Student: The target is an ESAT-6-like protein from a Lachnospiraceae bacterium.

Target sequence: MAANLRVTPEELRKASQSFESSNRNIKTITDNIISIADELTSVWTGEASMAYCTKLKGLHDGLNNMQTKIAKQAQSLNDMAGVFENAEKENVQKSGELKKDDFV

Starting binder: DEERQRAIQEKIDRILELIKEAEEFKDEAEKKAKALLASAPDDPDARELIEEIGRTQEYFQQRQRRLLDTEKPLLEAPKRDVDDDDDDD

This is the structural model for those sequences.
């Protein structure tokens, strides 16, 4: 049975870094959206403009919420990596010898 | 007026384009998490993470839909621009 379906701490940490990188890009996009929205209010007034900008602010709140959740997901990936590392080191208590084979 | 309408449409188009880019970055992160879960299908923390990602995606899609509903009146705004309102001798 040679299917290597095990997840390593390194893979989990790389995935966490990918989440943080994506989150940074999303933050930049969110800031750009707000900047354009401010420009929009300079050329478009009235009830339709206010309704659109209200919904756009709701989207901005949703993007901020998504960034928070992605950051938590990145932290969860790091925590998972630590759990897997600790399980591997479980038998390295006070003897330099292996007590059991806890490999990733 | 035409220049103003064009400026409004251009800014809306750019906002929609940026929203699409944000979805692409989110989808990339989701793809990586799904690949990781395929490697550890019985891990409860991995399963919980997938569910959290799904809820985050649903939340964003709900907000995007509300924005699209507001844009629709712009695209279907009644064209009551009567071309004949110059009865001021």
């Amino acid at each position: 049975m040679a299917a290597n379906l095990r997840v390593t701490p390194e893979e989990l940490r790389k995935a966490s870094q990918s989440f943080e990188s994506s989150n940074r890009n999303i933050k930049t996009i969110t800031d750009n959206i707000i900047s354009i929205a401010d420009e929009l209010t300079s050329v478009w007034t009235g009830e339709a403009s206010m309704a659109y900008c209200t919904k756009l602010k709701g989207l901005h709140d949703g993007l901020n919420n998504m960034q928070t959740k992605i950051a938590k997901q990145a932290q969860s990936l790091n925590d998972m990596a630590g759990v897997f590392e600790n399980a591997e080191k479980e038998n390295v208590q006070k003897s330099g010898e292996l007590k059991k084979d806890d490999f990733v | 007026d035409e220049e103003r309408q064009r400026a409004i449409q251009e800014k809306i188009d750019r906002i929609l384009e940026l929203i699409k880019e944000a979805e692409e970055f989110k989808d990339e992160a989701e793809k990586k998490a799904k690949a990781l879960l395929a490697s550890a299908p019985d891990d409860p923390d991995a399963r919980e993470l997938i569910e959290e990602i799904g809820r985050t995606q649903e939340y964003f899609q709900q907000r995007q839909r509300r924005l699209l509903d507001t844009e629709k009146p712009l695209l279907e705004a009644p064209k009551r621009d009567v071309d004949d309102d110059d009865d001021d001798d």

Tutor: All the structures and binding effects we discuss are computed predictions, not measurements.

Student: Is E52N predicted to be deleterious to binding?

Tutor: Yes, deleterious. The binder's Glu52, on its second helix, only grazes target Gln73, yet with the shorter, neutral asparagine no reliable complex emerges. So faint a contact doesn't explain the loss. The starting design remains our reference, the best so far.

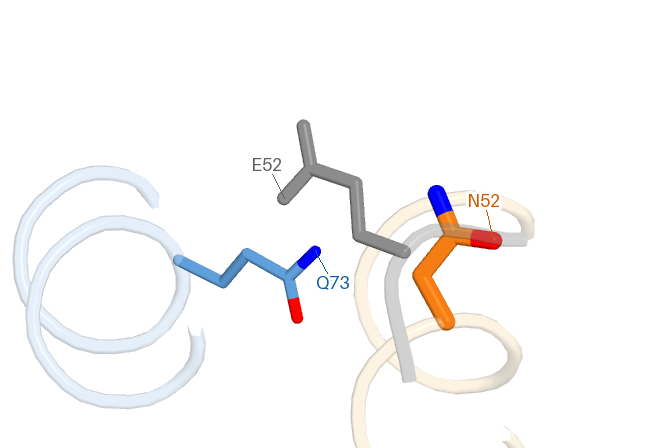
E52N near target Gln73, with the old side chain gray, the new one orange and target residues blue. In every panel, a dashed line is a polar contact in that particular model; the text goes by what most predictions agree on, which may be fewer bonds.

Student: Should I prioritize L18R when choosing which binders to make?

Tutor: No, predicted binding falls. Leu18, on the binder's first helix, rests against target Ile29, Asn32 and Ile33. With arginine the binder's placement becomes uncertain, probably because a charge suits this largely nonpolar patch poorly.

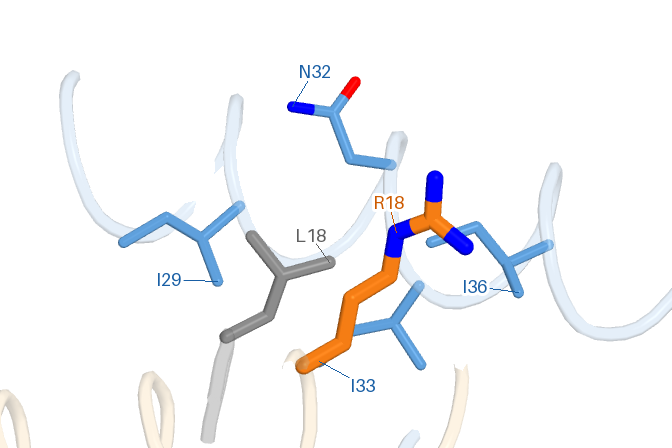
L18R laid onto the reference pose, with target Ile29, Asn32, Ile33 and Ile36.

Student: Up, down, or flat: predicted binding after I19V?

Tutor: About flat. Ile19, on the first helix, contacts target Leu59, whereas the smaller valine just brushes Leu59 and Ile33. Small gains elsewhere, including a hydrogen bond from binder Arg63 to the target's Gly58 backbone, may compensate. The reference keeps isoleucine.

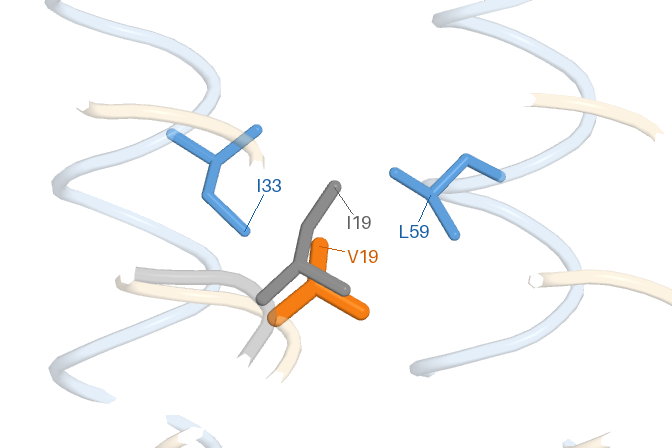
I19V with target Ile33 and Leu59.

Student: Is F60V expected to harm binding?

Tutor: Yes. From the second helix, Phe60 lies against target Leu59, Leu63 and Met66. Valine yields no dependable pose, and is presumably too short to cover that hydrophobic surface.

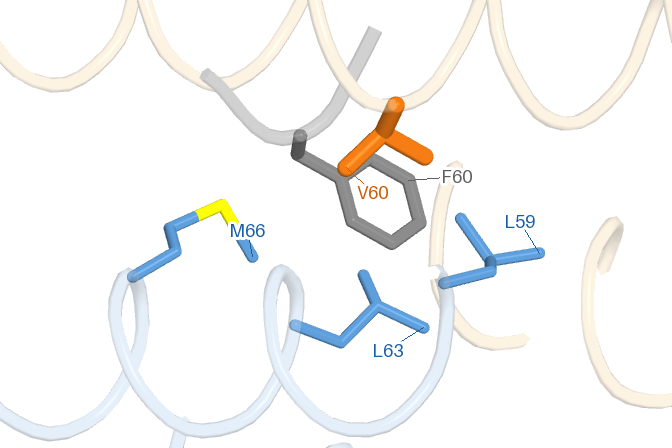
F60V with target Leu59, Leu63 and Met66.

Student: Does L67Y deserve priority?

Tutor: Yes, predicted binding rises. Leu67, on the second helix, touches target Tyr52, Lys55 and Leu56. Tyrosine instead hydrogen-bonds to Tyr52 and leans on Leu59, so a ring with a polar tip seems to suit this spot. This mutant becomes the reference.

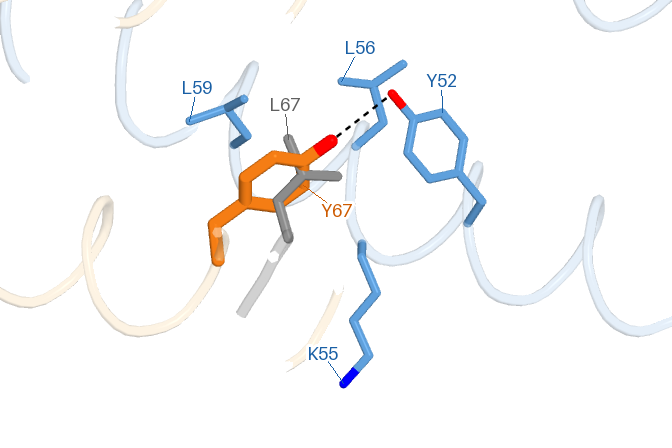
L67Y with target Tyr52, Lys55, Leu56 and Leu59.

Student: Which way does modelled binding go after V82L?

Tutor: Down. Val82, in the binder's tail, has no lasting contact with the target. Leucine reaches target Trp44, but the first helix loses contacts with target Ile26 and Ile33, perhaps a poor trade. We keep valine.

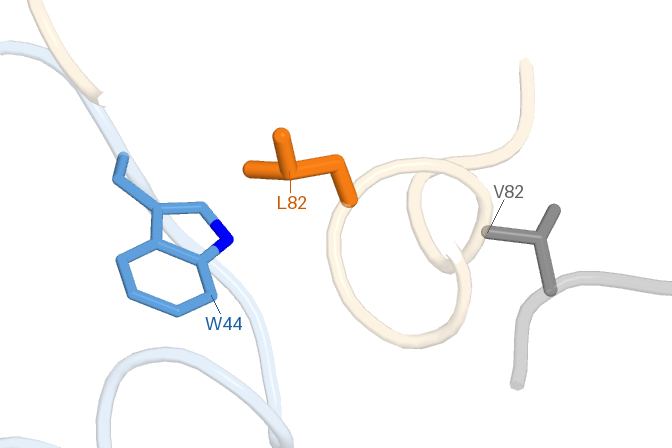
V82L beside target Trp44, with the old binder laid onto the new pose.

Student: Is Y59H deleterious in the predictions?

Tutor: Yes, severely. Tyr59, on the second helix, makes only glancing contact with target Asn65 in this reference, yet histidine leaves the complex ill-defined. That contact hardly accounts for such a drop.

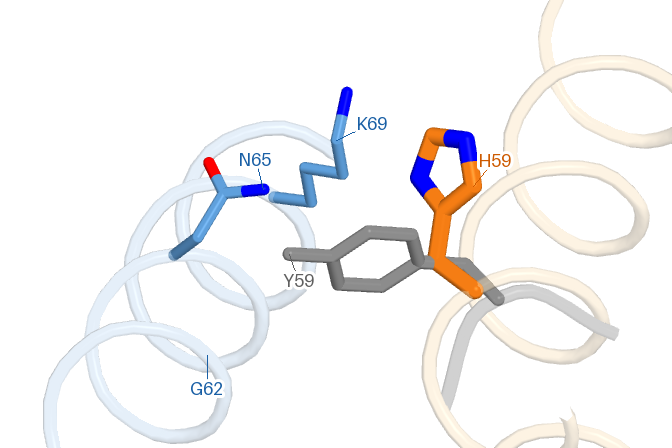
Y59H with target Gly62, Asn65 and Lys69.

Student: Should I prioritize F60V now that the binder has Tyr67?

Tutor: No, predicted binding falls steeply. Here Phe60 sits against target Met66, and valine again gives no trustworthy pose. The large ring appears to matter in both backgrounds.

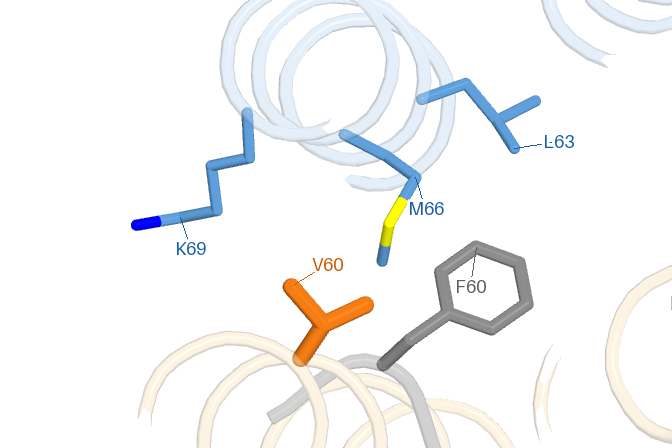
F60V laid onto the reference pose, with target Leu63, Met66 and Lys69.

Student: Up, down, or flat for L18K?

Tutor: Far down, as predicted. Leucine's contacts with target Ile29, Asn32 and Ile33 give way to an uncertain placement. Lysine and arginine both lose, which suggests this patch disfavors a long, positively charged side chain.

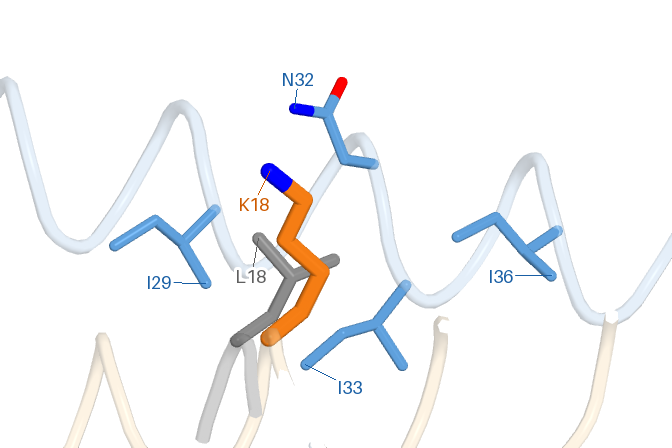
L18K with target Ile29, Asn32, Ile33 and Ile36.

Student: Is E30I deleterious to modelled binding?

Tutor: Yes. Glu30, on the first helix, lies against target Phe19, which isoleucine scarcely reaches. Binder Lys26 also loses target Ile70. Being hydrophobic is apparently not enough here, so glutamate stays.

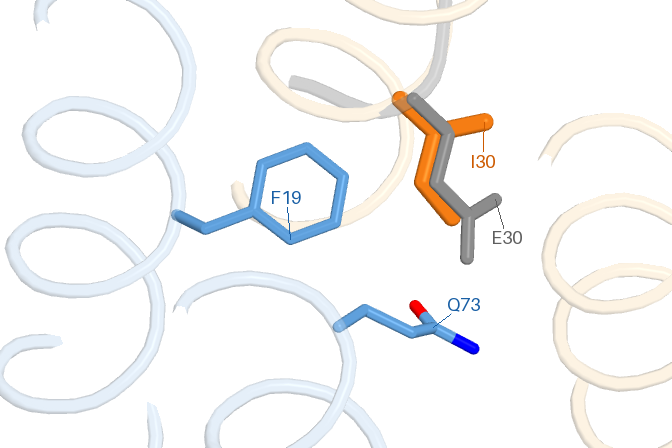
E30I with target Phe19 and Gln73.

Student: Is E30F one to prioritize?

Tutor: Yes, expected binding rises. Phenylalanine keeps glutamate's contact with target Phe19 and extends to Ile70, while binder Ile53 also meets Phe19. A broad, flat ring plausibly fills this space better than branched isoleucine. The reference now carries Phe30 and Tyr67.

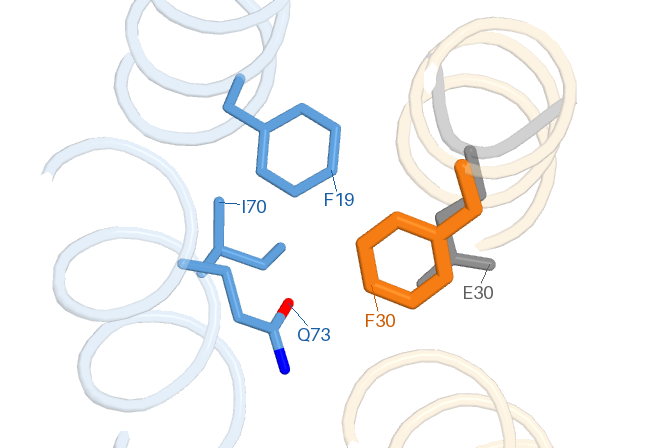
E30F with target Phe19, Ile70 and Gln73.

Student: Where does predicted binding go after I15M/D43W?

Tutor: Sharply down. On the first helix, Ile15 contacts target Ile36 and Leu56, and methionine adds Ile33 and Tyr52. In the loop between the binder's helices, tryptophan exchanges Asp43's contact with target Phe84 for Val7, Leu12 and Met80. The added contacts don't explain the fall, and neither mutation can be singled out.

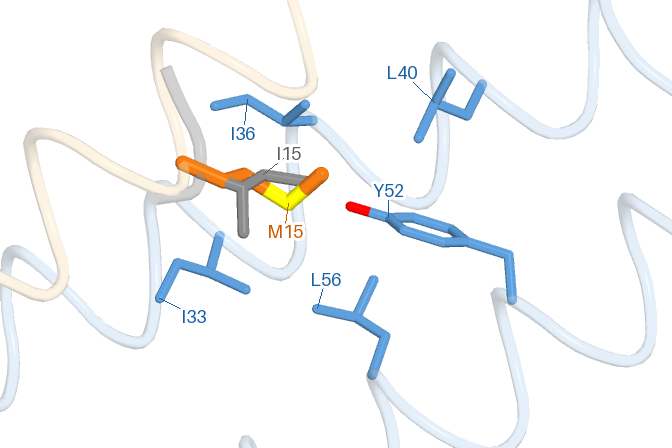
I15M with target Ile33, Ile36, Leu40, Tyr52 and Leu56.

Student: Is I15H predicted to be deleterious?

Tutor: Yes, strongly. Histidine keeps target Ile36, adds Ile33 and hydrogen-bonds to Tyr52, but gives up Leu56. Binder Tyr67 loses target Lys55 and Leu56 too. The hydrogen bond probably cannot repay disturbing the snug nonpolar fit around isoleucine.

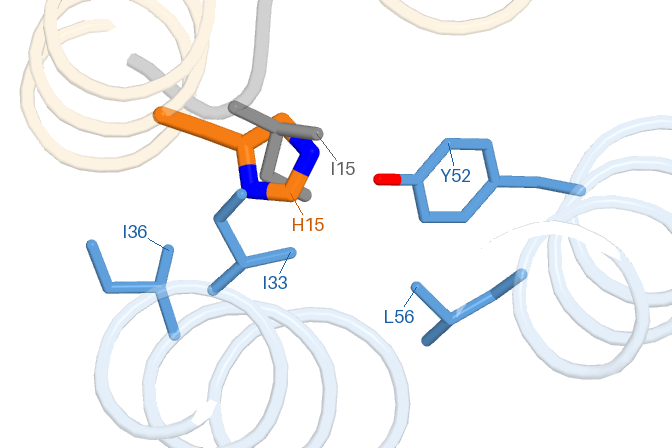
I15H with target Ile33, Ile36, Tyr52 and Leu56.

Student: Should I put F30M high on my list?

Tutor: No, computed binding falls a long way. Methionine retains target Phe19 but misses Ile70, and binder Ile53 slips off Phe19. A flexible chain seems a poor substitute for the ring.

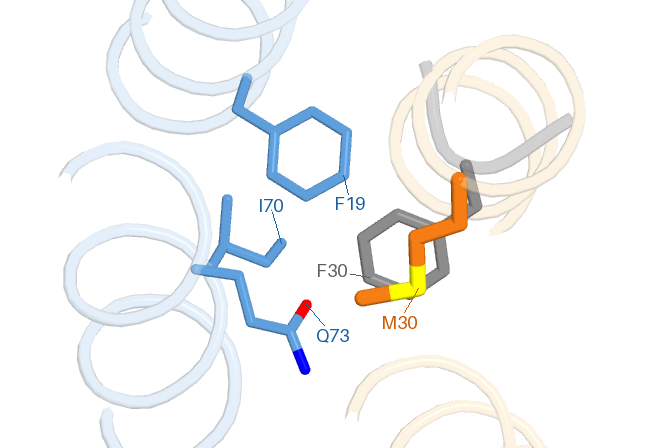
F30M with target Phe19, Ile70 and Gln73.

Student: Up, down, or flat: V82L, with Phe30 now in the binder?

Tutor: Up, in this prediction. Neither valine nor leucine holds a steady target contact. Elsewhere, binder Ala22 gains target Ile26, Lys26 regains Ile70, and Tyr59 hydrogen-bonds to Asn65, while a few other contacts lapse. The same mutation lost earlier, so its effect seems indirect and dependent on background. Leu82 joins the reference.

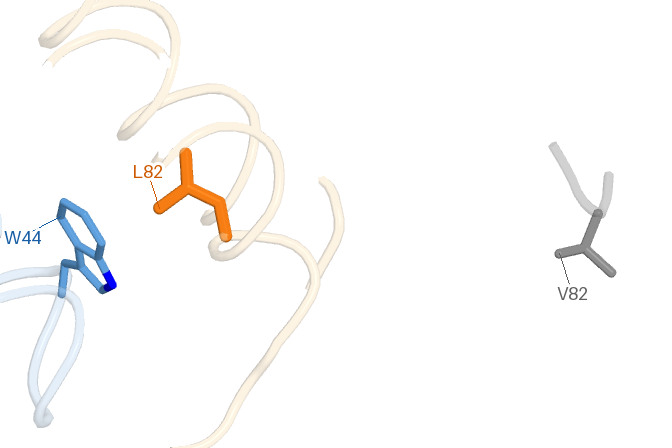
V82L with target Trp44, the old binder laid onto the new pose.

Student: Is F30L/L75A expected to be deleterious?

Tutor: Yes, greatly. In this reference Phe30 rests on target Phe19, as does leucine. Leu75, late in the second helix, contacts target Tyr52, which little alanine no longer holds. Losing the ring, that contact, or both could be responsible.

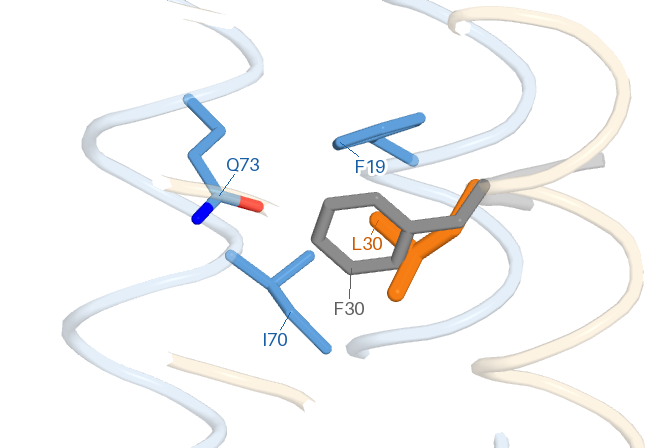
F30L with target Phe19, Ile70 and Gln73.

Student: Should I prioritize A29L?

Tutor: No, predicted binding drops heavily. Ala29, on the first helix, nestles against target Phe19. Leucine also reaches Ser22 and Ile70, but binder Phe25 loses its backbone hydrogen bond to Ser22, and Ala22 and Lys26 lose contacts as well. The extra bulk may wedge the helix out of place.

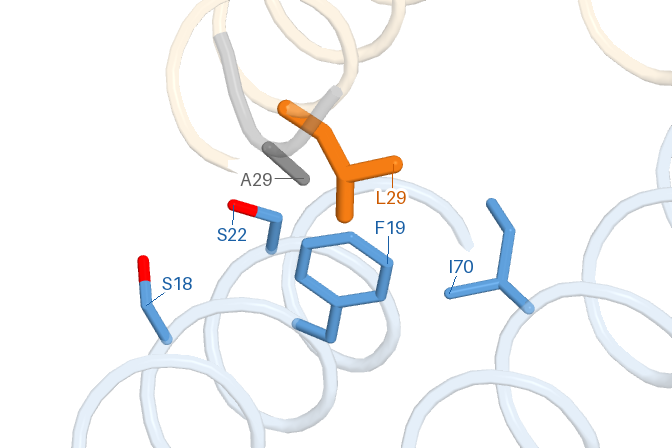
A29L with target Ser18, Phe19, Ser22 and Ile70.

Student: Does modelled binding go up, down, or stay flat after Y59E?

Tutor: Down. Tyr59 now hydrogen-bonds to target Asn65 and lies along Lys69. Glutamate contacts Met66 and forms a salt bridge with Lys69, but loses the Asn65 bond. Since histidine also loses, tyrosine's combination of size and hydroxyl may be what counts.

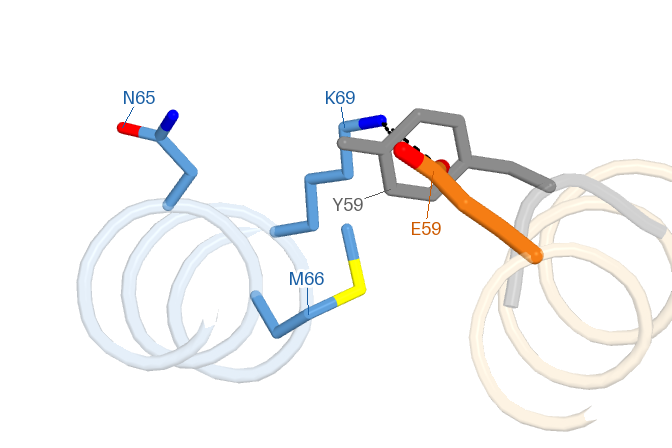
Y59E with target Asn65, Met66 and Lys69.

Student: Is E23Y/F30Y deleterious to predicted binding?

Tutor: No, it is advantageous. On the first helix, Glu23 only skims target Met66, whereas tyrosine settles against Leu63. Tyr30 keeps phenylalanine's contact with target Phe19, reaches Ile70 and hydrogen-bonds to Gln73. Both changes look chemically favorable, but neither appears alone, so the credit belongs to the pair. This becomes the reference.

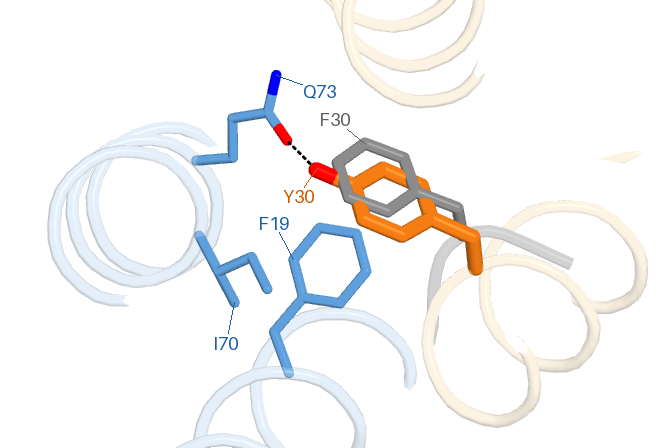
F30Y with target Phe19, Ile70 and Gln73.

Student: Which design is best overall?

Tutor: That one, which differs from the start by E23Y/E30Y/L67Y/V82L. It is predicted to bind far better, and its interface is modelled with confidence.

Final binder: DEERQRAIQEKIDRILELIKEAYEFKDEAYKKAKALLASAPDDPDARELIEEIGRTQEYFQQRQRRYLDTEKPLLEAPKRDLDDDDDDD

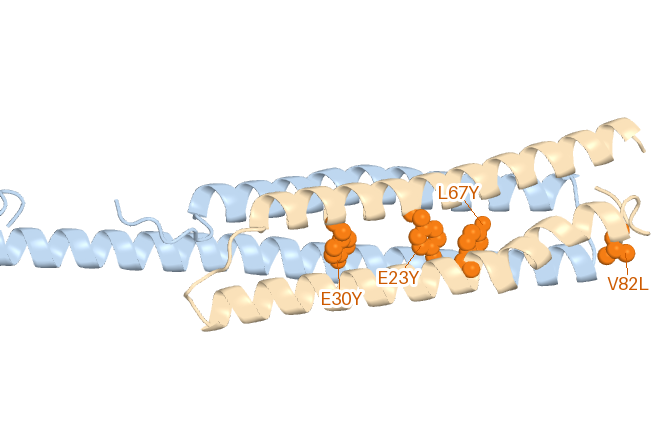
The final complex, with the target pale blue, the binder pale orange and side chains that differ from the start as orange spheres.

Student: What does this target want from a binder?

Tutor: The predictions favor a long, mostly hydrophobic face spread over both binder helices. On the first, they favor Ile15 against target Ile36 and Leu56, Leu18 against Ile29 and Ile33, and a small Ala29 beside Phe19. Position 19 tolerates valine as well as isoleucine.

They also favor aromatic rings: phenylalanine or tyrosine at binder position 30 against target Phe19 and Ile70, Tyr59 along Lys69, Phe60 on Met66, and Tyr67 on Leu59. Tyr23 against target Leu63 is supported only together with Tyr30, and the benefit of Leu82 depends on background.

They disfavor positive charge at binder position 18, histidine at 15 or 59, glutamate at 59, asparagine at 52, added bulk at 29, and aliphatic side chains in place of the rings at 30 and 60. A new hydrogen bond, salt bridge or contact is no guarantee of better predicted binding, especially when neighboring contacts are lost.